# Designing a minibinder for a Coenzyme Q-binding START domain protein

The target is the Coenzyme Q-binding protein COQ10 START domain-containing protein from a Nitrososphaerota archaeon.

Target sequence: MAKFDVDIFVSSNSVKLFELATDFENFNRFSPAQIKEISIVEQSDKEIITNEILTFNTIFKNVEIKQKTKHLVNYPKTITSEVIEGPFKKTVLEISFSDTETQTKISVKADVKIGLKYAILSPLIGRLYKGIVTGLIYKMNNVIMNDEKI

Starting binder: MLAILNRALKKMIVLAESKNASDEEKYKLAEEVVDEASQYSHDYTPEEIEELVDELKDLIKKL

This is the structural model for those sequences.
Amino acid sequence: MAKFDVDIFVSSNSVKLFELATDFENFNRFSPAQIKEISIVEQSDKEIITNEILTFNTIFKNVEIKQKTKHLVNYPKTITSEVIEGPFKKTVLEISFSDTETQTKISVKADVKIGLKYAILSPLIGRLYKGIVTGLIYKMNNVIMNDEKI
Amino acid sequence: MLAILNRALKKMIVLAESKNASDEEKYKLAEEVVDEASQYSHDYTPEEIEELVDELKDLIKKL
């Protein structure tokens, strides 16, 4: 298993960031080459279930990943996402949005369920996930800042 | 966001399971995994990317 947490500070409005992060079916705008499809398959007041199809190519084969994720959405403060079907089932990501006097603080916590065979990779997984999460948050911030100029 | 993270993880596992690959092929795949992840990273310097690639290569040899 691999766990990480990171705090990220950006200037954009916390509610706008939250709304962008919960726009699940359009989230591939930040990663168009990696996400083939995201669709909402069930929706209630605080619970959204998505199907995701992801792809990558290797020198040996093309790989397709299908997963189902449950999102608990506590607007406008917290999103908790759990893989309920597919690889790495029970992996959880929690994103929290809060205001400081000058910025928005985004706290991300993850608990990645990796098999015991691959446990040696756990420290590296945490560092790579922190990098990817940080970059995605900055991309979302940039989208909001560009929209505010228009 | 979780989907992108799990995709990166699956790619690392596919790389680790490539037992027929030469050391050079494993290094190239490790570079691709780290380079792809670093496209999103604001916190990684080029030196940190090289360190992560080397660490991934070493860990894969142990599997």

All structures and binding outcomes here are computed predictions, with no experimental affinity measurements behind them.

## Helix 1 and helix 3

Q: Round 1 applies A3G, Y44W and L59R to the starting binder. What happens?

A: Predicted affinity increases, and all three edits are kept. In helix 3, Arg59 retains the old leucine's packing against target Ile120 and Leu124 and adds a hydrogen bond to the Ile120 backbone, a dual role suited to its long chain and polar tip. Trp44 trades a hydrogen bond to target Arg127 for packing on Leu128 and Gly131, while Gly3 only grazes the target. No single edit can be credited.

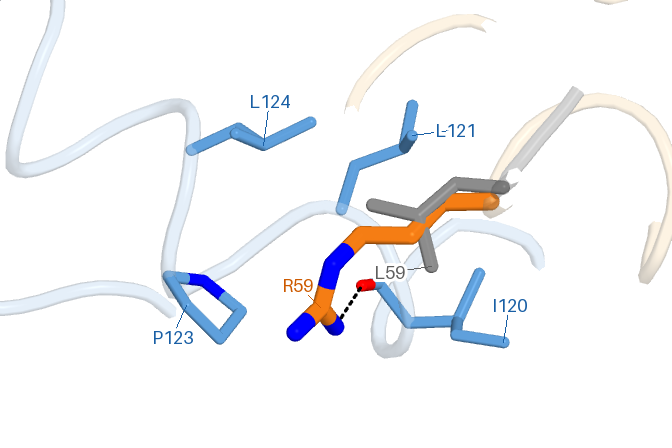
L59R beside target Ile120, Leu121, Pro123 and Leu124, with the old side chain gray, the new one orange and target residues blue. Only one of the repeated predictions is pictured each time, with dashes for its possible hydrogen bonds; a bond that most other predictions lack is treated as absent in the text.

Q: How does round 2, with L2I, R7A, I13T and E51D, compare with the best design so far?

A: Predicted binding is reduced, so the edits are dropped. Binder Arg7 lay against target Gln34, Phe56 and Ile65 and hydrogen-bonded to the Thr55 backbone, whereas alanine reaches only Leu54. That may outweigh the new salt bridge from Asp51 to target Arg127. Ile2 shifts along the target's sheet, and Thr13 keeps the same partners.

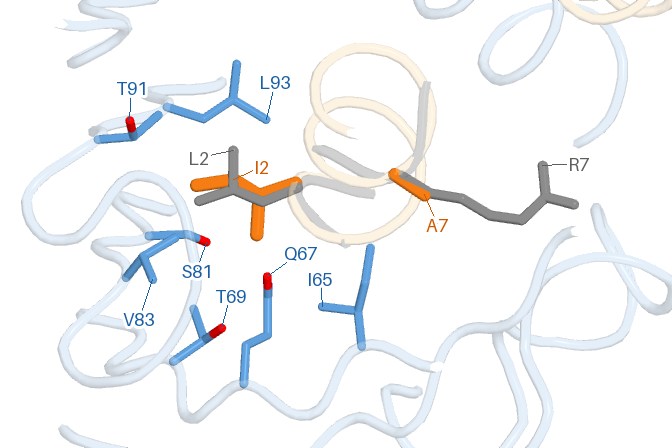
L2I and R7A with target Ile65, Gln67, Ser81, Val83, Thr91 and Leu93.

Q: Round 3 tries L5P and L63V. What is the outcome?

A: The pair is predicted to be beneficial and is carried forward. Pro5 stays against target Tyr129 and Ile132 but gives up Leu93, Val133 and a backbone hydrogen bond to Tyr129. Val63 exchanges target Ile120 for Leu121. The contacts do not readily explain the gain, though proline is often tolerated near the start of a helix.

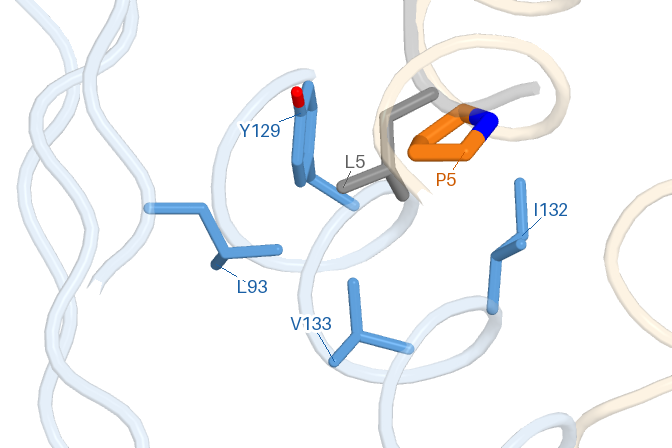
L5P with target Leu93, Tyr129, Ile132 and Val133.

Q: What do R7Q, A8V and V14A do in round 4?

A: They bring a predicted loss and are discarded. Gln7 preserves the hydrogen bond to the target's Thr55 backbone, and Val8 settles against Ile132. Ala14, however, loses the valine's contact with target Phe56 and Lys61. Less nonpolar cover on Phe56 is one possible cause.

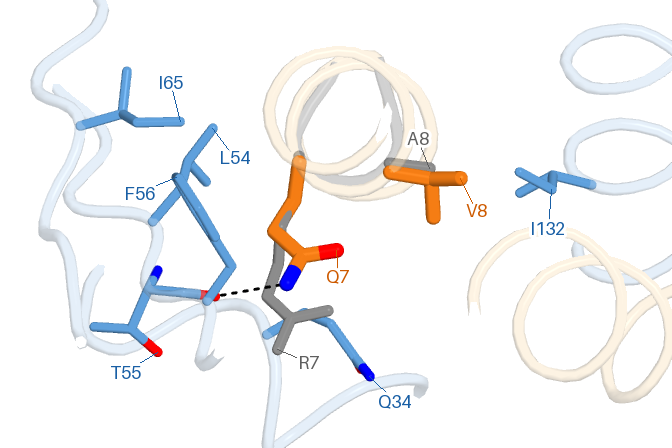
R7Q and A8V with target Gln34, Leu54, Thr55, Phe56, Ile65 and Ile132.

Q: Round 5 combines L2M, K10A, S38A and L52F. How does it fare?

A: Predicted binding is improved, making this the best design so far. Flexible Met2 leaves target Tyr129 and reaches Val83 and Thr91 on the sheet. Phe52 spreads over target Leu124, Arg127 and Leu128, where leucine met only Arg127. Either could contribute. Ala10 keeps target Phe56 and Phe88 but loses Val63 and Ile65, and position 38 has no steady contact before or after.

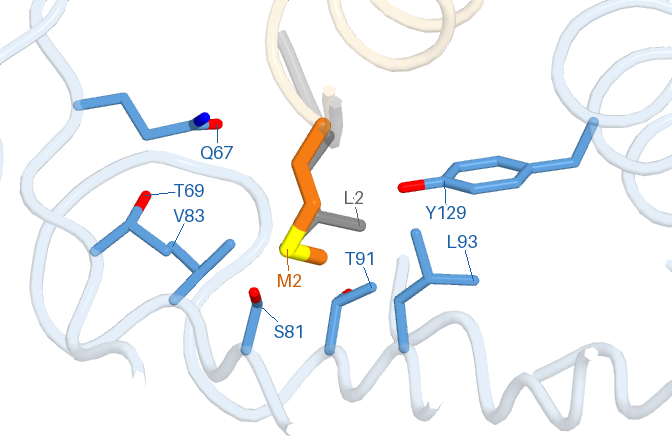
L2M with target Ser81, Val83, Thr91, Leu93 and Tyr129.

## The N-terminal pocket and the outer edges

Q: What follows from I4L, M12F, L56V and I60N in round 6?

A: A large predicted loss rules out the set. Binder Ile4 sat against target Phe27, Phe30 and Ser31, and leucine moves away toward Pro32 and Ile132. Phe12 and Val56 keep their partners, and Asn60 loses a marginal contact. The pocket's shape may matter, but so may changes in how the binder's own helices pack.

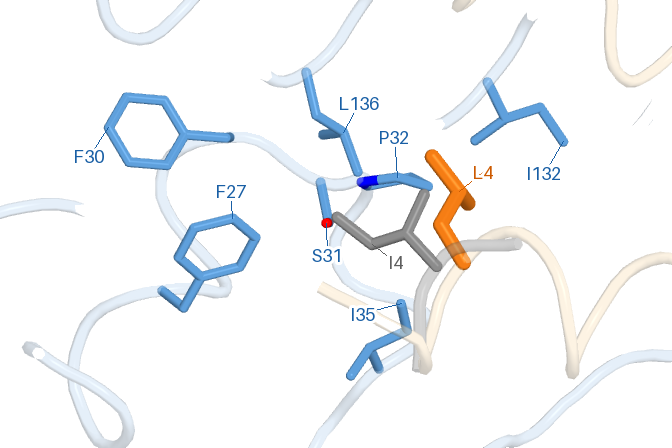
I4L with target Phe27, Phe30, Ser31, Pro32, Ile35, Ile132 and Leu136.

Q: Round 7 introduces I4Y, P5Y and A21I. What is the result?

A: Predicted affinity decreases sharply, and none is kept. Tyr4 adds hydrogen bonds to the backbone of target Phe27 and Ser31, Tyr5 extends to Leu93 and Val133, and Ile21 stays on Phe60. These added contacts do not account for the loss. Two neighbouring rings may crowd the site.

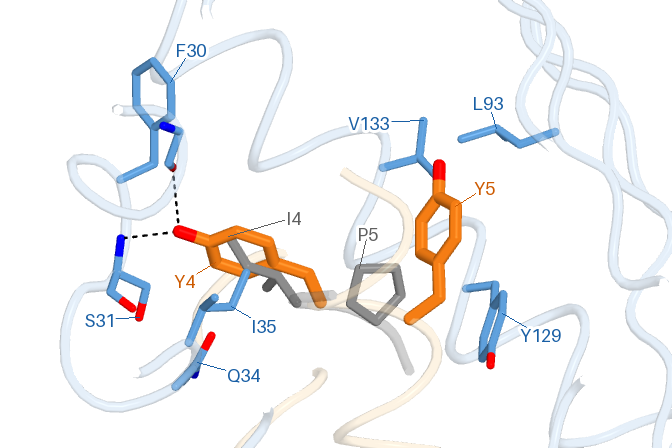
I4Y and P5Y with target Phe27, Phe30, Ser31, Gln34, Leu93, Tyr129 and Val133.

Q: Round 8 makes the single edit K62R. What changes?

A: Predicted binding is essentially unchanged, and Lys62 stays. Both side chains rest on target Ile120 near the end of binder helix 3. Their similar hydrocarbon stems probably do the same job.

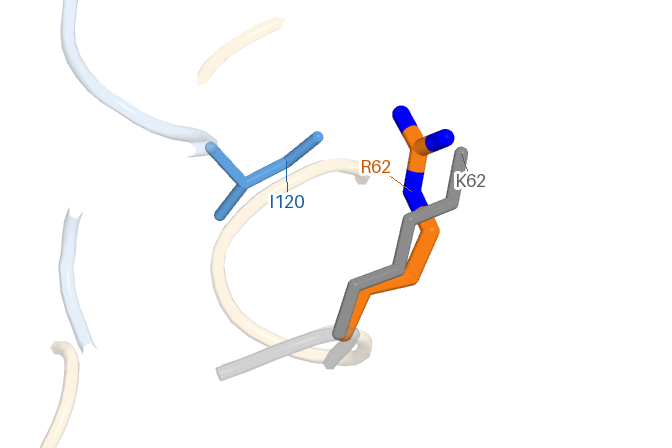
K62R beside target Ile120.

Q: How do N6H, A8Y, E17D and F52Y perform in round 9?

A: Together they are predicted to be neutral and are not adopted. Like asparagine, His6 hydrogen-bonds to target Gln67 and Tyr129. Asp17 preserves the salt bridge to target Lys117 and the hydrogen bond to Tyr118. Tyr8 contacts target Ile132 in place of Leu128, which Tyr52 also loses. Conserving the polar links may explain the tolerance.

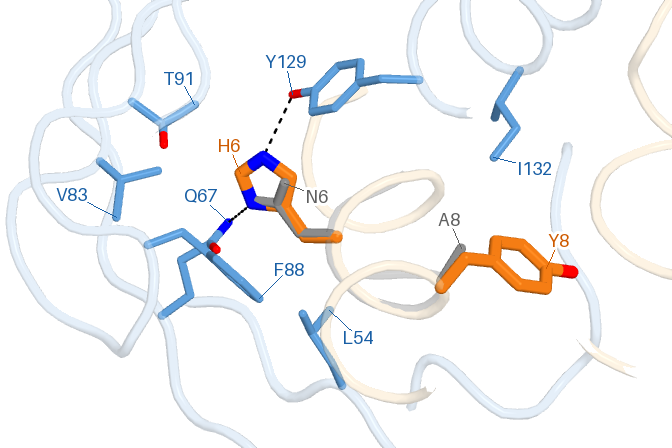
N6H and A8Y with target Gln67, Val83, Phe88, Thr91, Tyr129 and Ile132.

Q: Round 10 tests M2L, I4H and F52L. Where does it land?

A: Predicted affinity stays about level, so the best design so far stands. Leu2 and Leu52 return to their narrower contacts, suggesting that neither Met2 nor Phe52 is indispensable. His4 loses target Phe30 but keeps Phe27, Ser31, Ile35 and Leu136, so this pocket can accept a small polar ring, at least in this combination.

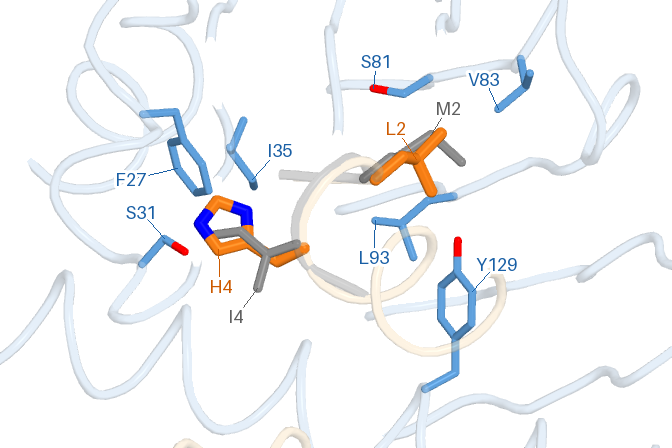
M2L and I4H with target Phe27, Ser31, Ile35, Ser81, Val83, Leu93 and Tyr129.

## The target's sheet and long helix

Q: What is the effect of N6F and H42I in round 11?

A: The pair is predicted to be deleterious and is set aside. Phe6 packs against target Val83, Phe88 and Thr91 but cannot hydrogen-bond to Gln67 and Tyr129. Since histidine kept those bonds and was tolerated, polarity probably matters here. Ile42 also leaves target Tyr138 for Gly131 and may share the blame.

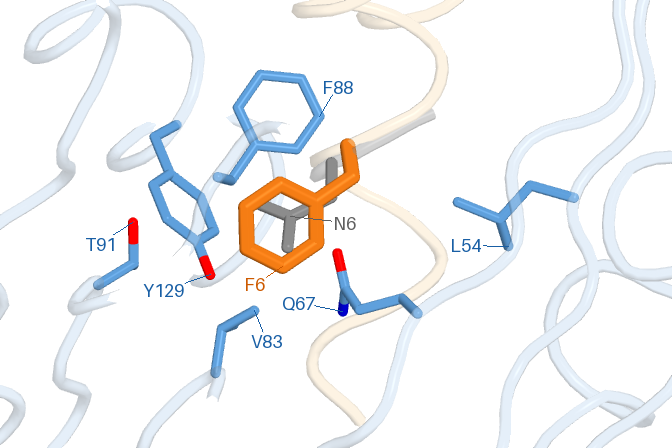
N6F with target Gln67, Val83, Phe88, Thr91 and Tyr129.

Q: Round 12 brings M2R, S18G and A21M. How does it compare?

A: It is far inferior by the score and is dropped. Arg2 hydrogen-bonds to target Ser81 but loses Val83 and Thr91. Leucine lost those too in a neutral round, so placing a charge beside target Leu93 is a likelier problem. In the binder's loop, Gly18 loses target Phe60 and may add flexibility, while Met21 retains that contact.

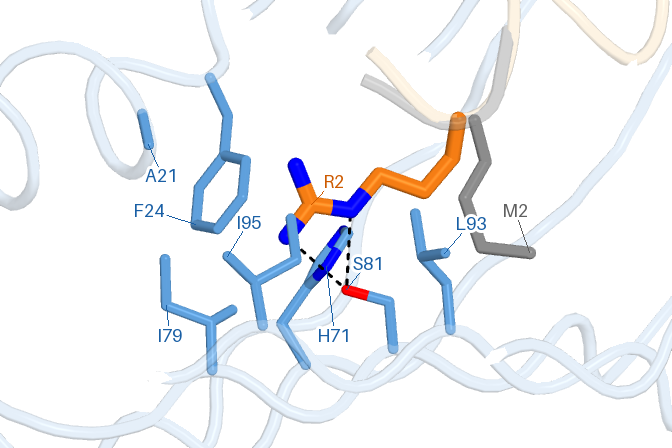
M2R with target Ala21, Phe24, His71, Ile79, Ser81, Leu93 and Ile95.

Q: What does P5A do on its own in round 13?

A: It gives a predicted gain and joins the best design so far. Alanine touches the same target residues as proline, Tyr129 and Ile132, while binder Met1 gains Val133 and Leu136. A small, helix-friendly residue may let the N-terminus seat better, consistent with the earlier sets containing leucine or tyrosine here scoring below proline.

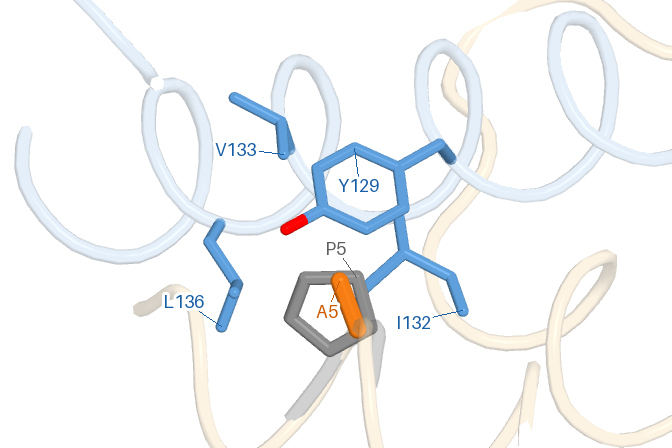
P5A with target Tyr129, Ile132, Val133 and Leu136.

Q: Round 14 applies K11L, A16G and F52M. What happens?

A: Predicted binding is greatly reduced, and the edits are discarded. Leu11 stays on target Phe56, Gly16 nearly loses Tyr118, and Met52 retains only Arg127. Leu52 had that same limited contact in a neutral round, so suspicion falls more on glycine weakening helix 1. Binder Asn6 also loses its hydrogen bond to target Tyr129.

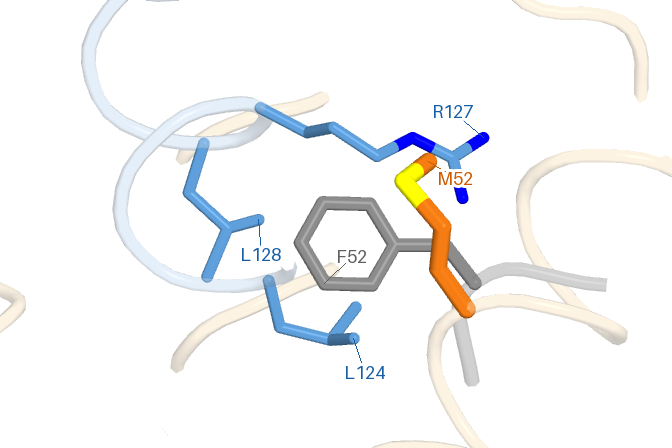
F52M with target Leu124, Arg127 and Leu128.

## The binder's loop and helix 2

Q: Round 15 tries S18A alone. What is the outcome?

A: The edit is predicted to be neutral, and Ser18 remains. Alanine rests on target Phe60 just as serine does, so the hydroxyl appears dispensable.

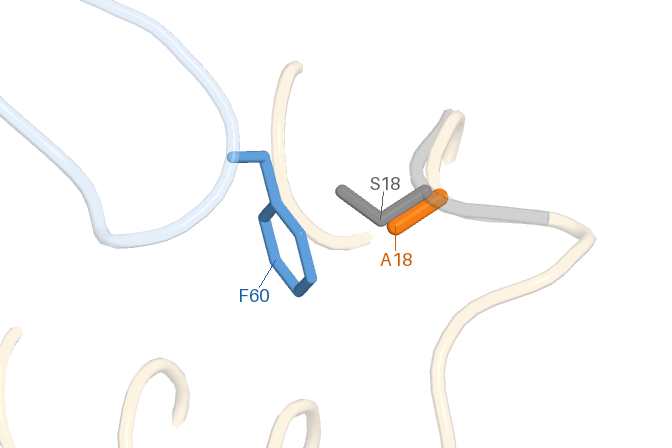
S18A beside target Phe60.

Q: How do Q39Y and Y40L fare in round 16?

A: Predicted affinity decreases, so both are left out. Tyr39 makes firmer contact with target Lys139. Leu40 keeps the tyrosine's partners, target Ile132, Leu136 and Lys139, and adds Gly135. The edited sites offer no clear explanation, although binder Ile4 loses target Phe30 and Ala37 loses Leu128.

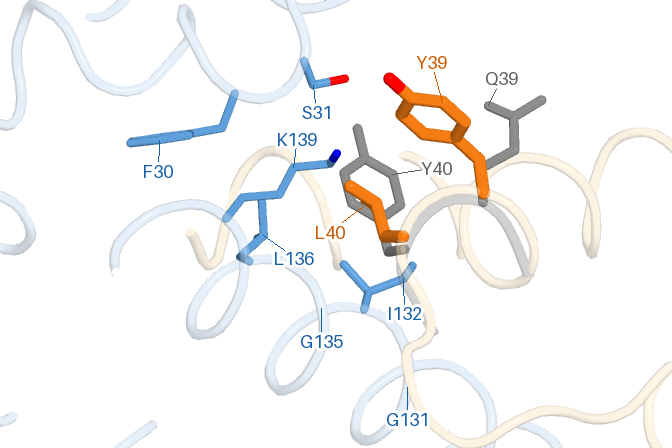
Y40L and Q39Y with target Gly131, Ile132, Gly135, Leu136 and Lys139.

## The whole interface

The best design overall comes from round 13 and is far superior to the start by the score, with a confidently predicted interface. It carries L2M, A3G, L5A, K10A, S38A, Y44W, L52F, L59R and L63V.

Final binder: MMGIANRALAKMIVLAESKNASDEEKYKLAEEVVDEAAQYSHDWTPEEIEEFVDELKDRIKKV

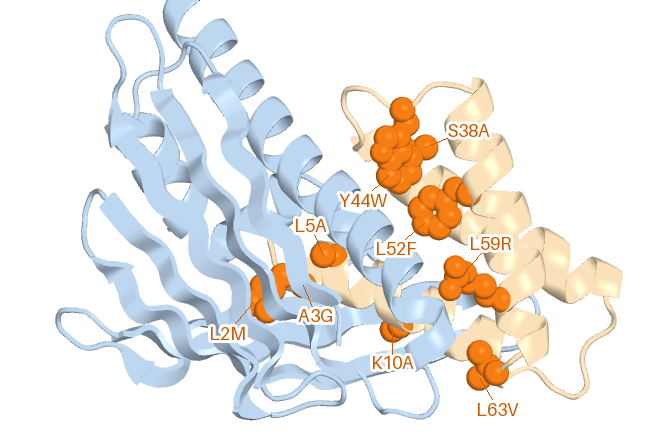
The final complex, with the target pale blue, the binder pale orange and side chains that differ from the start as orange spheres.

## What this target wants

The predictions favor a largely nonpolar N-terminus on helix 1. Binder Met1 and Ile4 pack around target Phe27 and Leu136, and methionine or leucine at position 2 covers Leu93. Position 5 does best small, and alanine there is the only gain traced to a single edit.

Further along, the models favor a hydrogen-bonding residue at binder position 6 for target Gln67 and Tyr129, Arg7 and Val14 against target Phe56, and an acidic residue at position 17 near target Tyr118. Small residues at 18 and 21 suit target Phe60. Binder Tyr40 covers target Ile132 and Leu136, while Phe52, Leu56 and Arg59 line the target helix around Leu124, with some latitude at 52.

Edits to avoid, each seen only within a set with a predicted loss, include a charge at binder position 2, paired tyrosines at 4 and 5, phenylalanine at 6, shorter residues at 7, glycine at 16 or 18, and bulk at 21. Extra contacts alone are no guarantee of better predicted binding.